Substitutions in an antibody Fv against an FeS cluster biogenesis domain-containing protein

The binder covers a patch of strands and acid-rich loops on an FeS cluster biogenesis domain-containing protein from Pseudomonadota. All structures and binding effects described here are computed, and none is measured.

Target: MFKITPEAAMQIKKNNTDNLPLRVAAKYEEDGSIHYGMGFDDRGLDEDITIKSEGIDIVIEASSIPILNDTTLDYAKLDGDDQSFIFINPKDPNYKAPTE

Starting Fv: VH: EVQLQQSGPELVQPGASVKISCKTSGYTSNLLEMHWVKQSHGKSLEWIGGINLRTDKASYKQSFKDKATLTVDKSSSTAYMELNSLTSEDSAVYYCATYGGAYWGQGTLVTVSA VL: DILLTQSPAILSVSPGERVSFSCRASQSVSFMFHWFQQRINGSPRLLIEYIDKLASGIPSRFSGSGSGTDFTLTINSVESEDIADYYCQQQFLNPRTFGSGTKLEIK

Backbone model:
Amino acid sequence: MFKITPEAAMQIKKNNTDNLPLRVAAKYEEDGSIHYGMGFDDRGLDEDITIKSEGIDIVIEASSIPILNDTTLDYAKLDGDDQSFIFINPKDPNYKAPTE
Amino acid sequence: EVQLQQSGPELVQPGASVKISCKTSGYTSNLLEMHWVKQSHGKSLEWIGGINLRTDKASYKQSFKDKATLTVDKSSSTAYMELNSLTSEDSAVYYCATYGGAYWGQGTLVTVSA
Amino acid sequence: DILLTQSPAILSVSPGERVSFSCRASQSVSFMFHWFQQRINGSPRLLIEYIDKLASGIPSRFSGSGSGTDFTLTINSVESEDIADYYCQQQFLNPRTFGSGTKLEIK
């Protein structure tokens, strides 16, 4: 199941001044890496799956569900950078844990 | 099929206000937000803001917060943008757009003359 | 704000040639990236959505590619009706932003 953290939800609410659903997607690239996507969506696609996490309506592209299962979207500091959105996915070979 | 019909061109004096309409016809059940975009002559497209068609909540690019006001009348399926305190820099074509940019109005020319 | 930089400002090609339009984002825009065509006196028209999905009614000679911050629109064989300005757009973060545009001219 895909989830977001309270920290991510807080930042999404700040960015989502339009009160739109959050769209999330993922796909494998040809080299085996995972490309993640997020954005605020002002349209719905017929095959989208909707969930609610931390009070946020989330739309997931159906083809992304196998990749995003057990993935958590966080808003955290990684390697001393400013805070950013991070996809925490144990299946991703490039996964790097947030430093907080 | 969704169609967006905007109000006609405006010729106005500096300091005045204008209110541009954007009427939606066709299948509207999947439209979540109406966006407004400015295009000055010879220039690129600039996002002004958007209004959630269900909650009436609007958001604005910072530079337009004191310039534009977005509203919607659900009973007539019409969105509005009011531009206040007009100057020559506000002369542009203004578009409404929805459904991720799949549907655009025909544009409304606003000309501010001294 | 996410800056989109399009290059070149003008492309001048002959009919039937392959042409590519470049757009670079100042930060990752994920997959919330689209291309629009605008003919003279016309409204913007959606060509490519979500990086590489062809919009409804758009001829197959148009395609999109890219990831991260670098994106490309390609017309495989340019036709005279393709004379227009082309804009990239991101919808990842507000404010939504457009590139400065690339004008396509046919020799």
């Amino acid at each position: 199941m895909f989830k977001i953290t309270p920290e991510a939800a807080m930042q999404i609410k700040k960015n989502n001044t339009d009160n739109l659903p959050l769209r999330v997607a993922a796909k494998y690239e040809e080299d085996g890496s995972i490309h993640y996507g997020m954005g605020f969506d002002d349209r719905g696609l017929d095959e989208d799956i909707t969930i609610k996490s931390e009070g946020i309506d989330i739309v997931i592209e159906a083809s992304s569900i196998p990749i995003l299962n057990d993935t958590t979207l966080d808003y955290a500091k990684l390697d001393g950078d400013d805070q950013s959105f991070i996809f925490i996915n144990p299946k991703d070979p490039n996964y790097k844990a947030p430093t907080e | 099929e969704v169609q967006l019909q905007q109000s006609g061109p405006e010729l106005v004096q500096p300091g005045a206000s204008v209110k541009i309409s954007c009427k939606t016809s066709g299948y509207t059940s999947n439209l979540l937000e109406m966006h407004w975009v400015k295009q000055s002559h010879g220039k690129s497209l600039e996002w002004i803001g958007g209004i959630n068609l269900r909650t009436d909540k609007a958001s604005y690019k910072q530079s337009f917060k004191d310039k534009a006001t977005l509203t919607v009348d659900k009973s007539s399926s019409t969105a509005y943008m009011e531009l206040n305190s007009l100057t020559s820099e506000d002369s542009a074509v203004y578009y409404c757009a929805t459904y991720g940019g799949a549907y655009w109005g025909q544009g409304t020319l606003v000309t501010v003359s001294a | 704000d996410i800056l989109l930089t399009q290059s070149p400002a003008i492309l001048s090609v002959s009919p039937g040639e392959r042409v590519s339009f470049s757009c670079r984002a100042s930060q990752s825009v994920s997959f919330m990236f689209h291309w629009f065509q605008q003919r003279i006196n016309g409204s913007p028209r959606l060509l490519i959505e979500y990086i590489d999905k062809l919009a409804s009614g758009i001829p197959s000679r148009f395609s999109g590619s890219g990831s991260g911050t670098d994106f490309t629109l390609t017309i495989n064989s340019v036709e005279s009706e393709d004379i227009a300005d082309y804009y990239c757009q991101q919808q990842f973060l507000n404010p939504r932003t457009f590139g400065s545009g690339t004008k396509l001219e046919i020799k």

Binder residues are marked HC (heavy chain) or LC (light chain) and numbered sequentially along each chain; unmarked residues belong to the target. The patch takes in loop residues T17 to P21 and D41 to G44, the strand residues R23, A25, K27 and G37 to G39, and E61. Each mutant is made from, and compared with, the best design so far.

The binder with HC Y99Q is predicted to underperform the starting design. The CDR-H3 tyrosine lies against R43 and hydrogen bonds to the backbone of G44. Glutamine is polar and more flexible, but the mutant has no reliable pose to show what it does there.

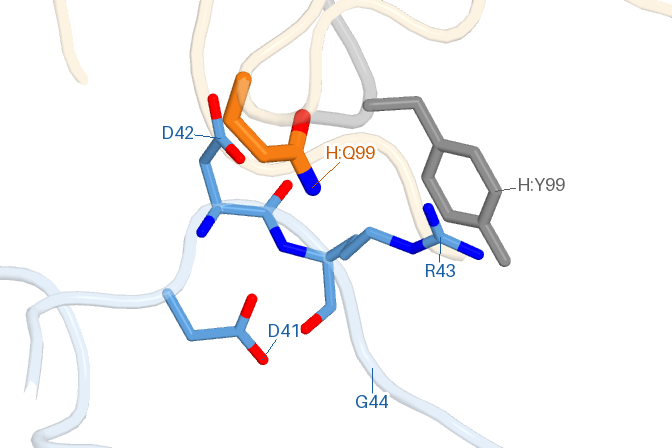
HC Y99Q overlaid on the earlier pose near D41 to G44, with the old side chain gray, the new one orange and target residues blue. The close-ups each come from a single predicted structure, whose polar contacts are dashed; the text goes by what most predictions agree on, which may be fewer bonds.

Variant HC N52L is computed to be affinity-lowering. In CDR-H2, the asparagine hydrogen bonds to the backbone of D18 and N19. The mutant's placement is uncertain, but leucine's side chain cannot make such bonds, a likely reason for the loss.

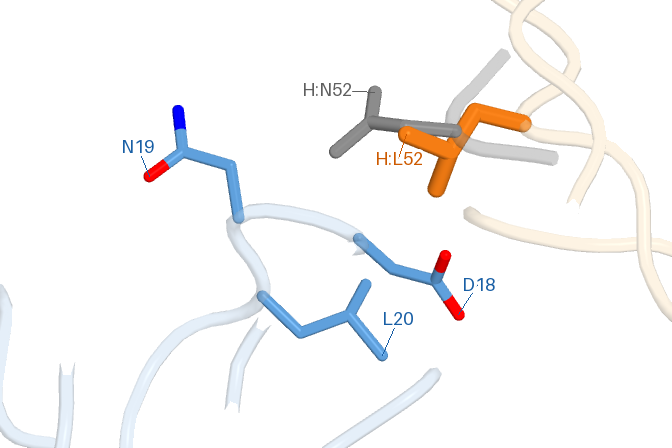
HC N52L beside D18, N19 and L20.

Once LC Y50D is in the sequence, predicted affinity is lower. This CDR-L2 tyrosine rests against R23 and hydrogen bonds to D41. No dependable pose emerges; aspartate presumably gives up the ring contact and brings negative charge near D41.

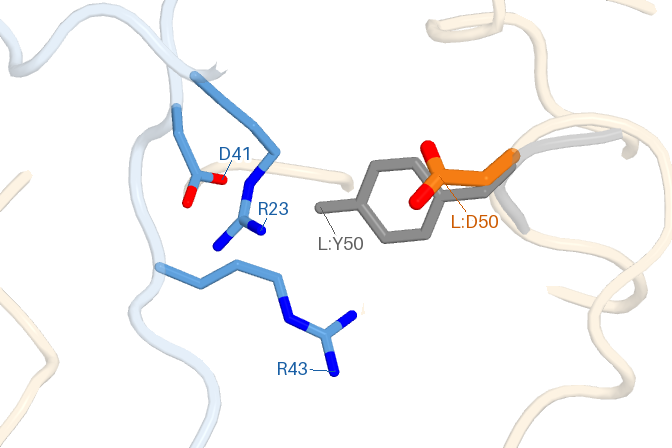
LC Y50D overlaid on the earlier pose, with R23, D41 and R43.

HC Y99F renders the binder less potent in the model. Phenylalanine keeps the ring that meets R43 but lacks the hydroxyl. The pose is unreliable, though the result suggests that a ring alone is not enough here.

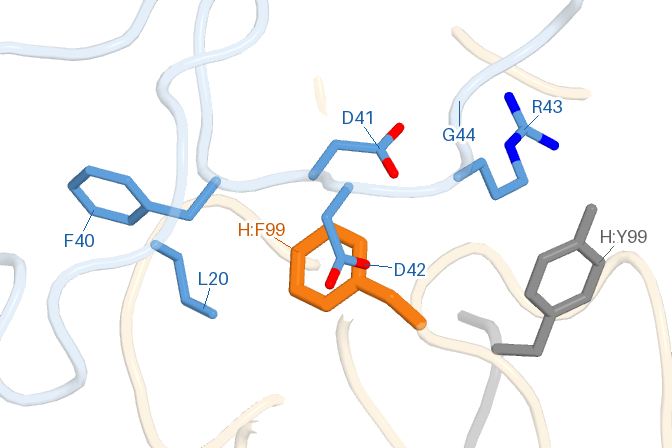
HC Y99F near L20 and F40 to G44.

According to the prediction, LC F31I makes the binder far better at holding the target. In CDR-L1, phenylalanine contacts R23, A25, G37 and M38, and isoleucine keeps all but M38. Elsewhere, HC L32 trades R43 for L20, LC M32 reaches D41 and LC E49 settles against R43, while hydrogen bonds from HC S59 to D18 and the HC G100 backbone to D42 disappear. The smaller, branched side chain may let the Fv seat better on the strands. This becomes the best design so far.

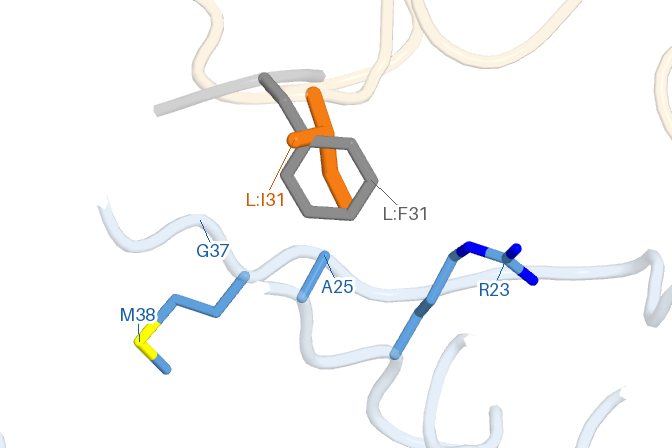
LC F31I against R23, A25, G37 and M38.

The binder with LC R96Y is predicted to fall far short of the best design so far. The CDR-L3 arginine forms a salt bridge with D42. The mutant cannot be placed reliably, and the loss of that charge pairing is the probable cause.

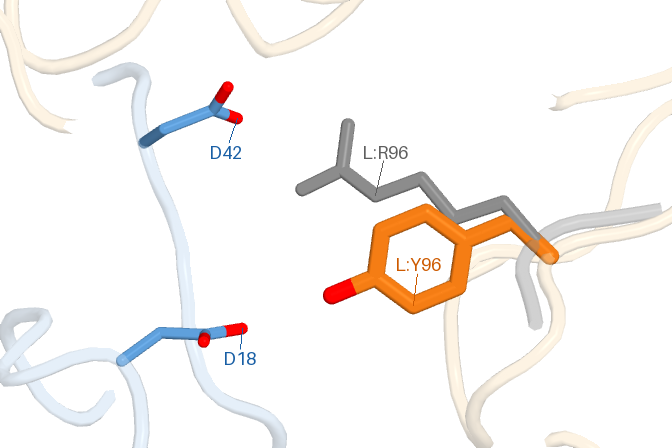
LC R96Y overlaid on the earlier pose, with D18 and D42.

Variant HC N52I is modelled as strongly affinity-lowering. The asparagine now hydrogen bonds to the backbone of D18. Like leucine, isoleucine offers no polar replacement and gives an uncertain pose, suggesting that this loop needs a hydrogen-bonding partner.

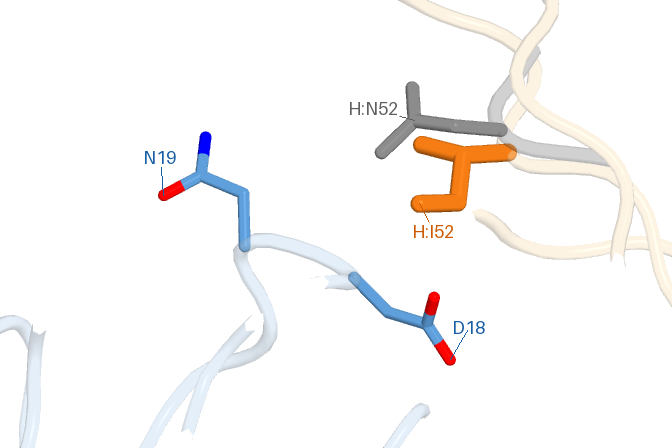
HC N52I beside D18 and N19.

With LC M32F in the sequence, expected affinity is much lower. The CDR-L1 methionine lies over G39 and D41. A rigid ring may not fit where a flexible chain does, although there is no trustworthy pose to confirm it.

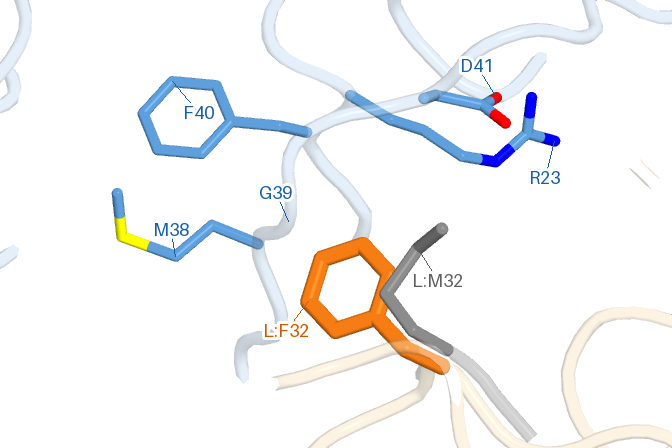
LC M32F overlaid on the earlier pose, with R23 and M38 to D41.

HC L32I renders the binder less potent in the prediction. In CDR-H1, both isomers contact L20, P21 and D42, and the mutant even adds hydrogen bonds from the HC Y99 backbone to R43 and from LC Y50 to R23. The contacts do not explain the decline.

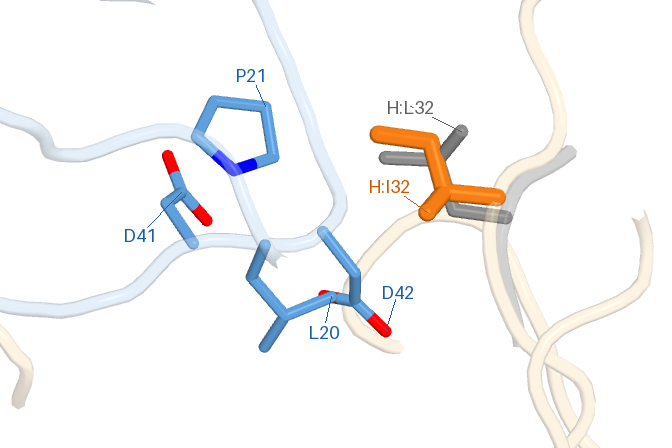
HC L32I against L20, P21, D41 and D42.

According to the prediction, LC S30F makes the binder far worse at holding the target. This CDR-L1 serine hydrogen bonds to the backbone of M38. The mutant's pose is unresolved; phenylalanine removes the hydroxyl and may crowd the strand.

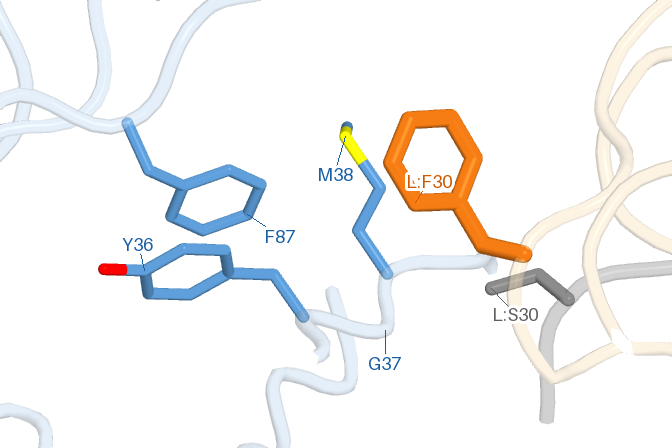
LC S30F near Y36, G37, M38 and F87.

The binder with HC Y99N is predicted to outbind the best design so far, and takes its place. Asparagine keeps the contact with R43 but gives up the hydrogen bond to the G44 backbone, which LC Y50 now makes. HC A102 also meets R43, while LC E49 lies less closely against it. A short amide may leave room for neighbors to close in, where glutamine and phenylalanine may not, though those were tried before LC F31I.

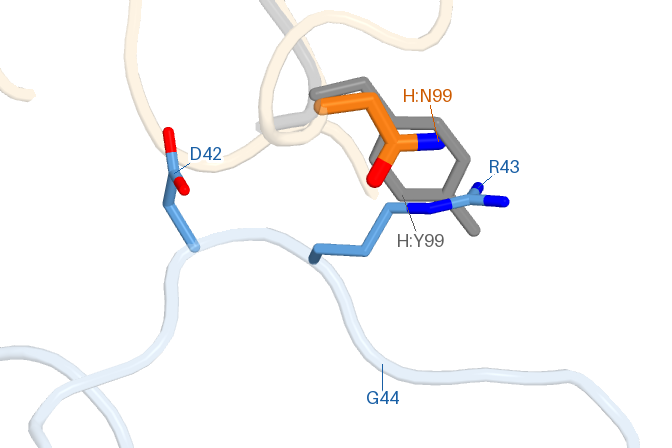
HC Y99N beside D42, R43 and G44.

Variant LC R96Y, tried on this new background, is computed to be strongly affinity-lowering. The salt bridge with D42 is again removed and the pose is again unreliable, so HC Y99N does not appear to relieve the need for it.

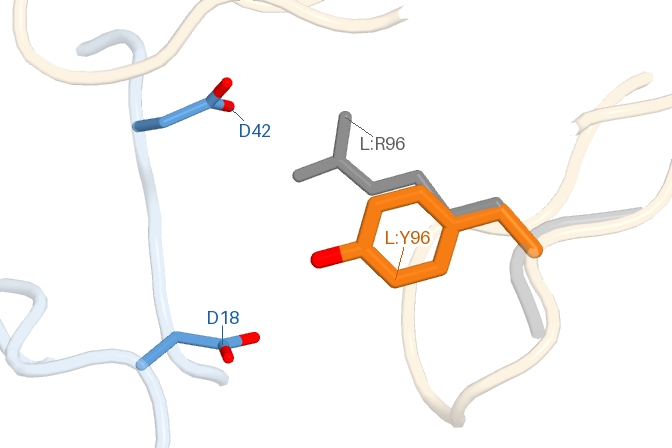
LC R96Y overlaid on the pose of the HC Y99N design, with D18 and D42.

Once LC R96Q is in the sequence, predicted affinity is far lower. Glutamine can hydrogen bond but cannot balance the charge of D42, and no dependable pose results. Together with tyrosine, it suggests that polarity is no substitute for positive charge.

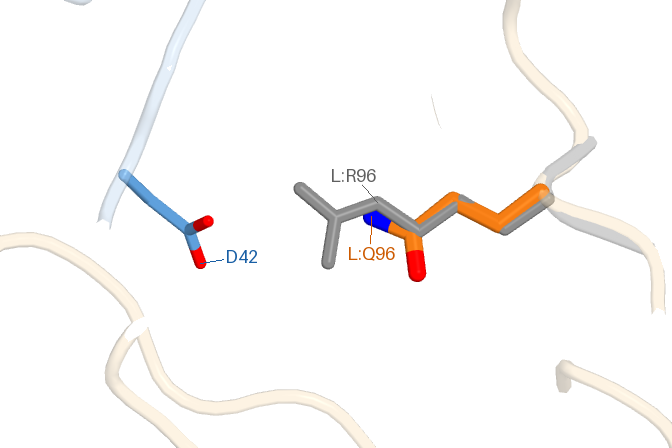
LC R96Q overlaid on the earlier pose, with D42.

LC M32T renders the binder much less potent in the model. Where methionine covers G39 and D41, threonine only grazes G39 and F40. HC E33 and HC S59 gain contacts with D18, but the HC A102 contact with R43 and the LC Y50 bond to G44 are lost. With phenylalanine also disfavored, the site seems to need both reach and flexibility.

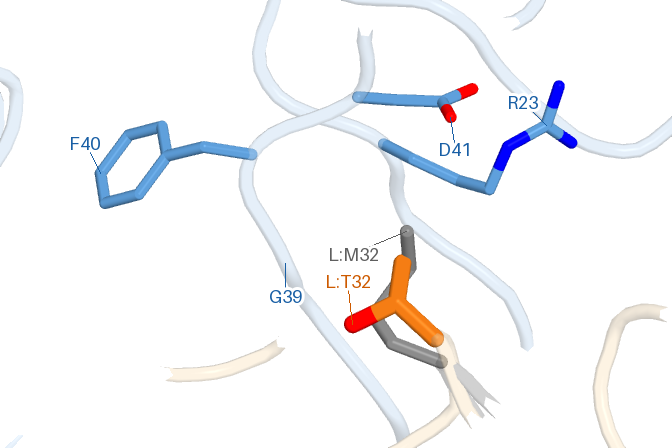
LC M32T near R23, G39, F40 and D41.

According to the prediction, HC N99E makes the binder far worse at holding the target. Asparagine sits against R43, and glutamate could in principle pair with that arginine, but the mutant has no reliable pose. It is as long as glutamine and may also be repelled by D41 and D42.

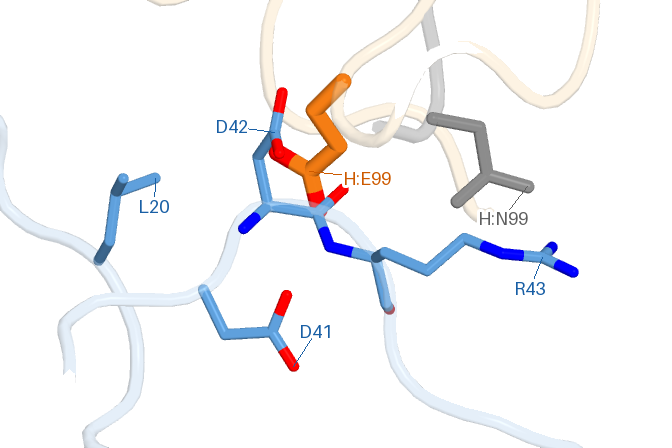
HC N99E overlaid on the earlier pose, with L20, D41, D42 and R43.

The binder with HC E33M is predicted to outbind the best design so far, and is carried forward. The CDR-H1 glutamate touches L20 and D42, with its negative charge close to both D18 and D42. Methionine contacts all three, and HC S59 regains its hydrogen bond to D18. The gain probably comes from removing repulsion while still filling the space beside L20.

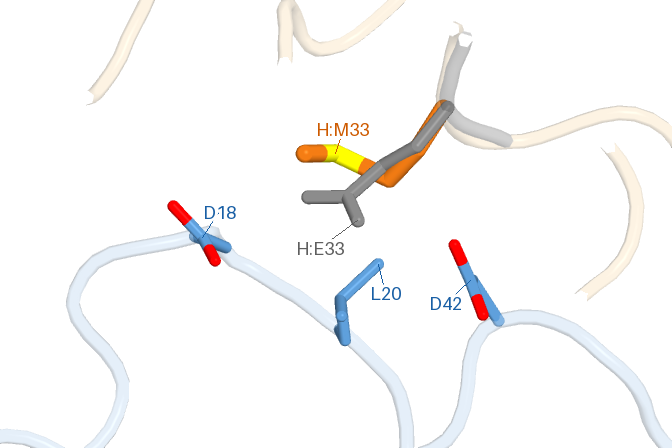
HC E33M among D18, L20 and D42.

Variant LC Q91R is modelled as roughly affinity-preserving. The CDR-L3 glutamine only brushes F40 and D42, whereas arginine forms salt bridges with D41 and D42. HC N99 also gains a hydrogen bond to the G44 backbone, LC Y50 one to R23, and LC D52 a salt bridge with K27. The contacts do not explain why these additions bring no clear benefit, and the substitution is not kept.

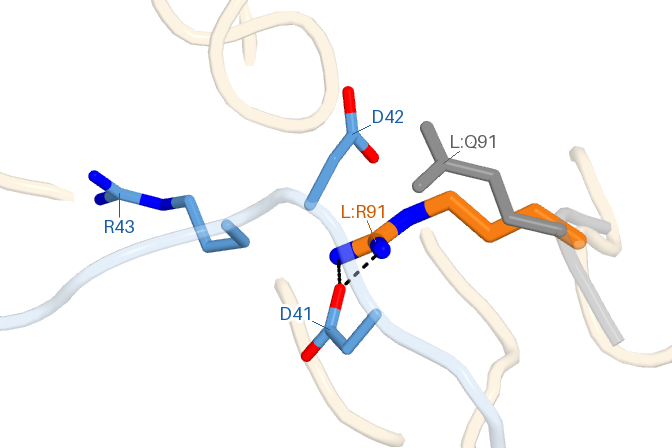
LC Q91R beside D41, D42 and R43.

The best design overall carries LC F31I, HC Y99N and HC E33M. It is predicted to bind far better than the start, and its interface is modelled with confidence.

Final Fv: VH: EVQLQQSGPELVQPGASVKISCKTSGYTSNLLMMHWVKQSHGKSLEWIGGINLRTDKASYKQSFKDKATLTVDKSSSTAYMELNSLTSEDSAVYYCATNGGAYWGQGTLVTVSA VL: DILLTQSPAILSVSPGERVSFSCRASQSVSIMFHWFQQRINGSPRLLIEYIDKLASGIPSRFSGSGSGTDFTLTINSVESEDIADYYCQQQFLNPRTFGSGTKLEIK

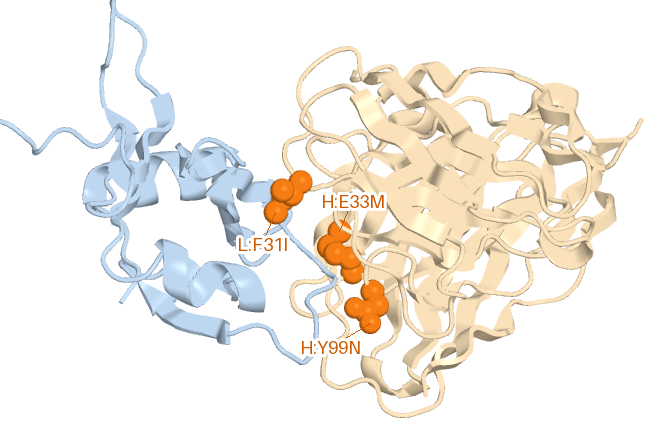
The final complex, with the target pale blue, the binder pale orange and the side chains that differ from the start as orange spheres.

Around the target's acidic loops, the predictions favor arginine at LC 96 to pair with D42, which also hydrogen bonds to HC H35. They favor uncharged methionine over glutamate at HC 33, leucine over isoleucine at HC 32, and asparagine at HC 52 for the backbone of D18. Near R43, the short amide of asparagine does best at HC 99.

Along the strands, they favor small, polar serine at LC 30, compact isoleucine at LC 31, flexible methionine at LC 32, and tyrosine at LC 50 to span R23 and D41. Hydrogen bonds from HC S59 and LC N94 to D18, and salt bridges from LC E49 to R43 and LC K53 to E61, complete the interface, though these positions are untested.

The predictions argue against acidic side chains near D18, D41 and D42, phenylalanine at LC 30 to 32, and hydrophobic replacements at HC 52. Extra salt bridges or hydrogen bonds do not by themselves raise predicted affinity.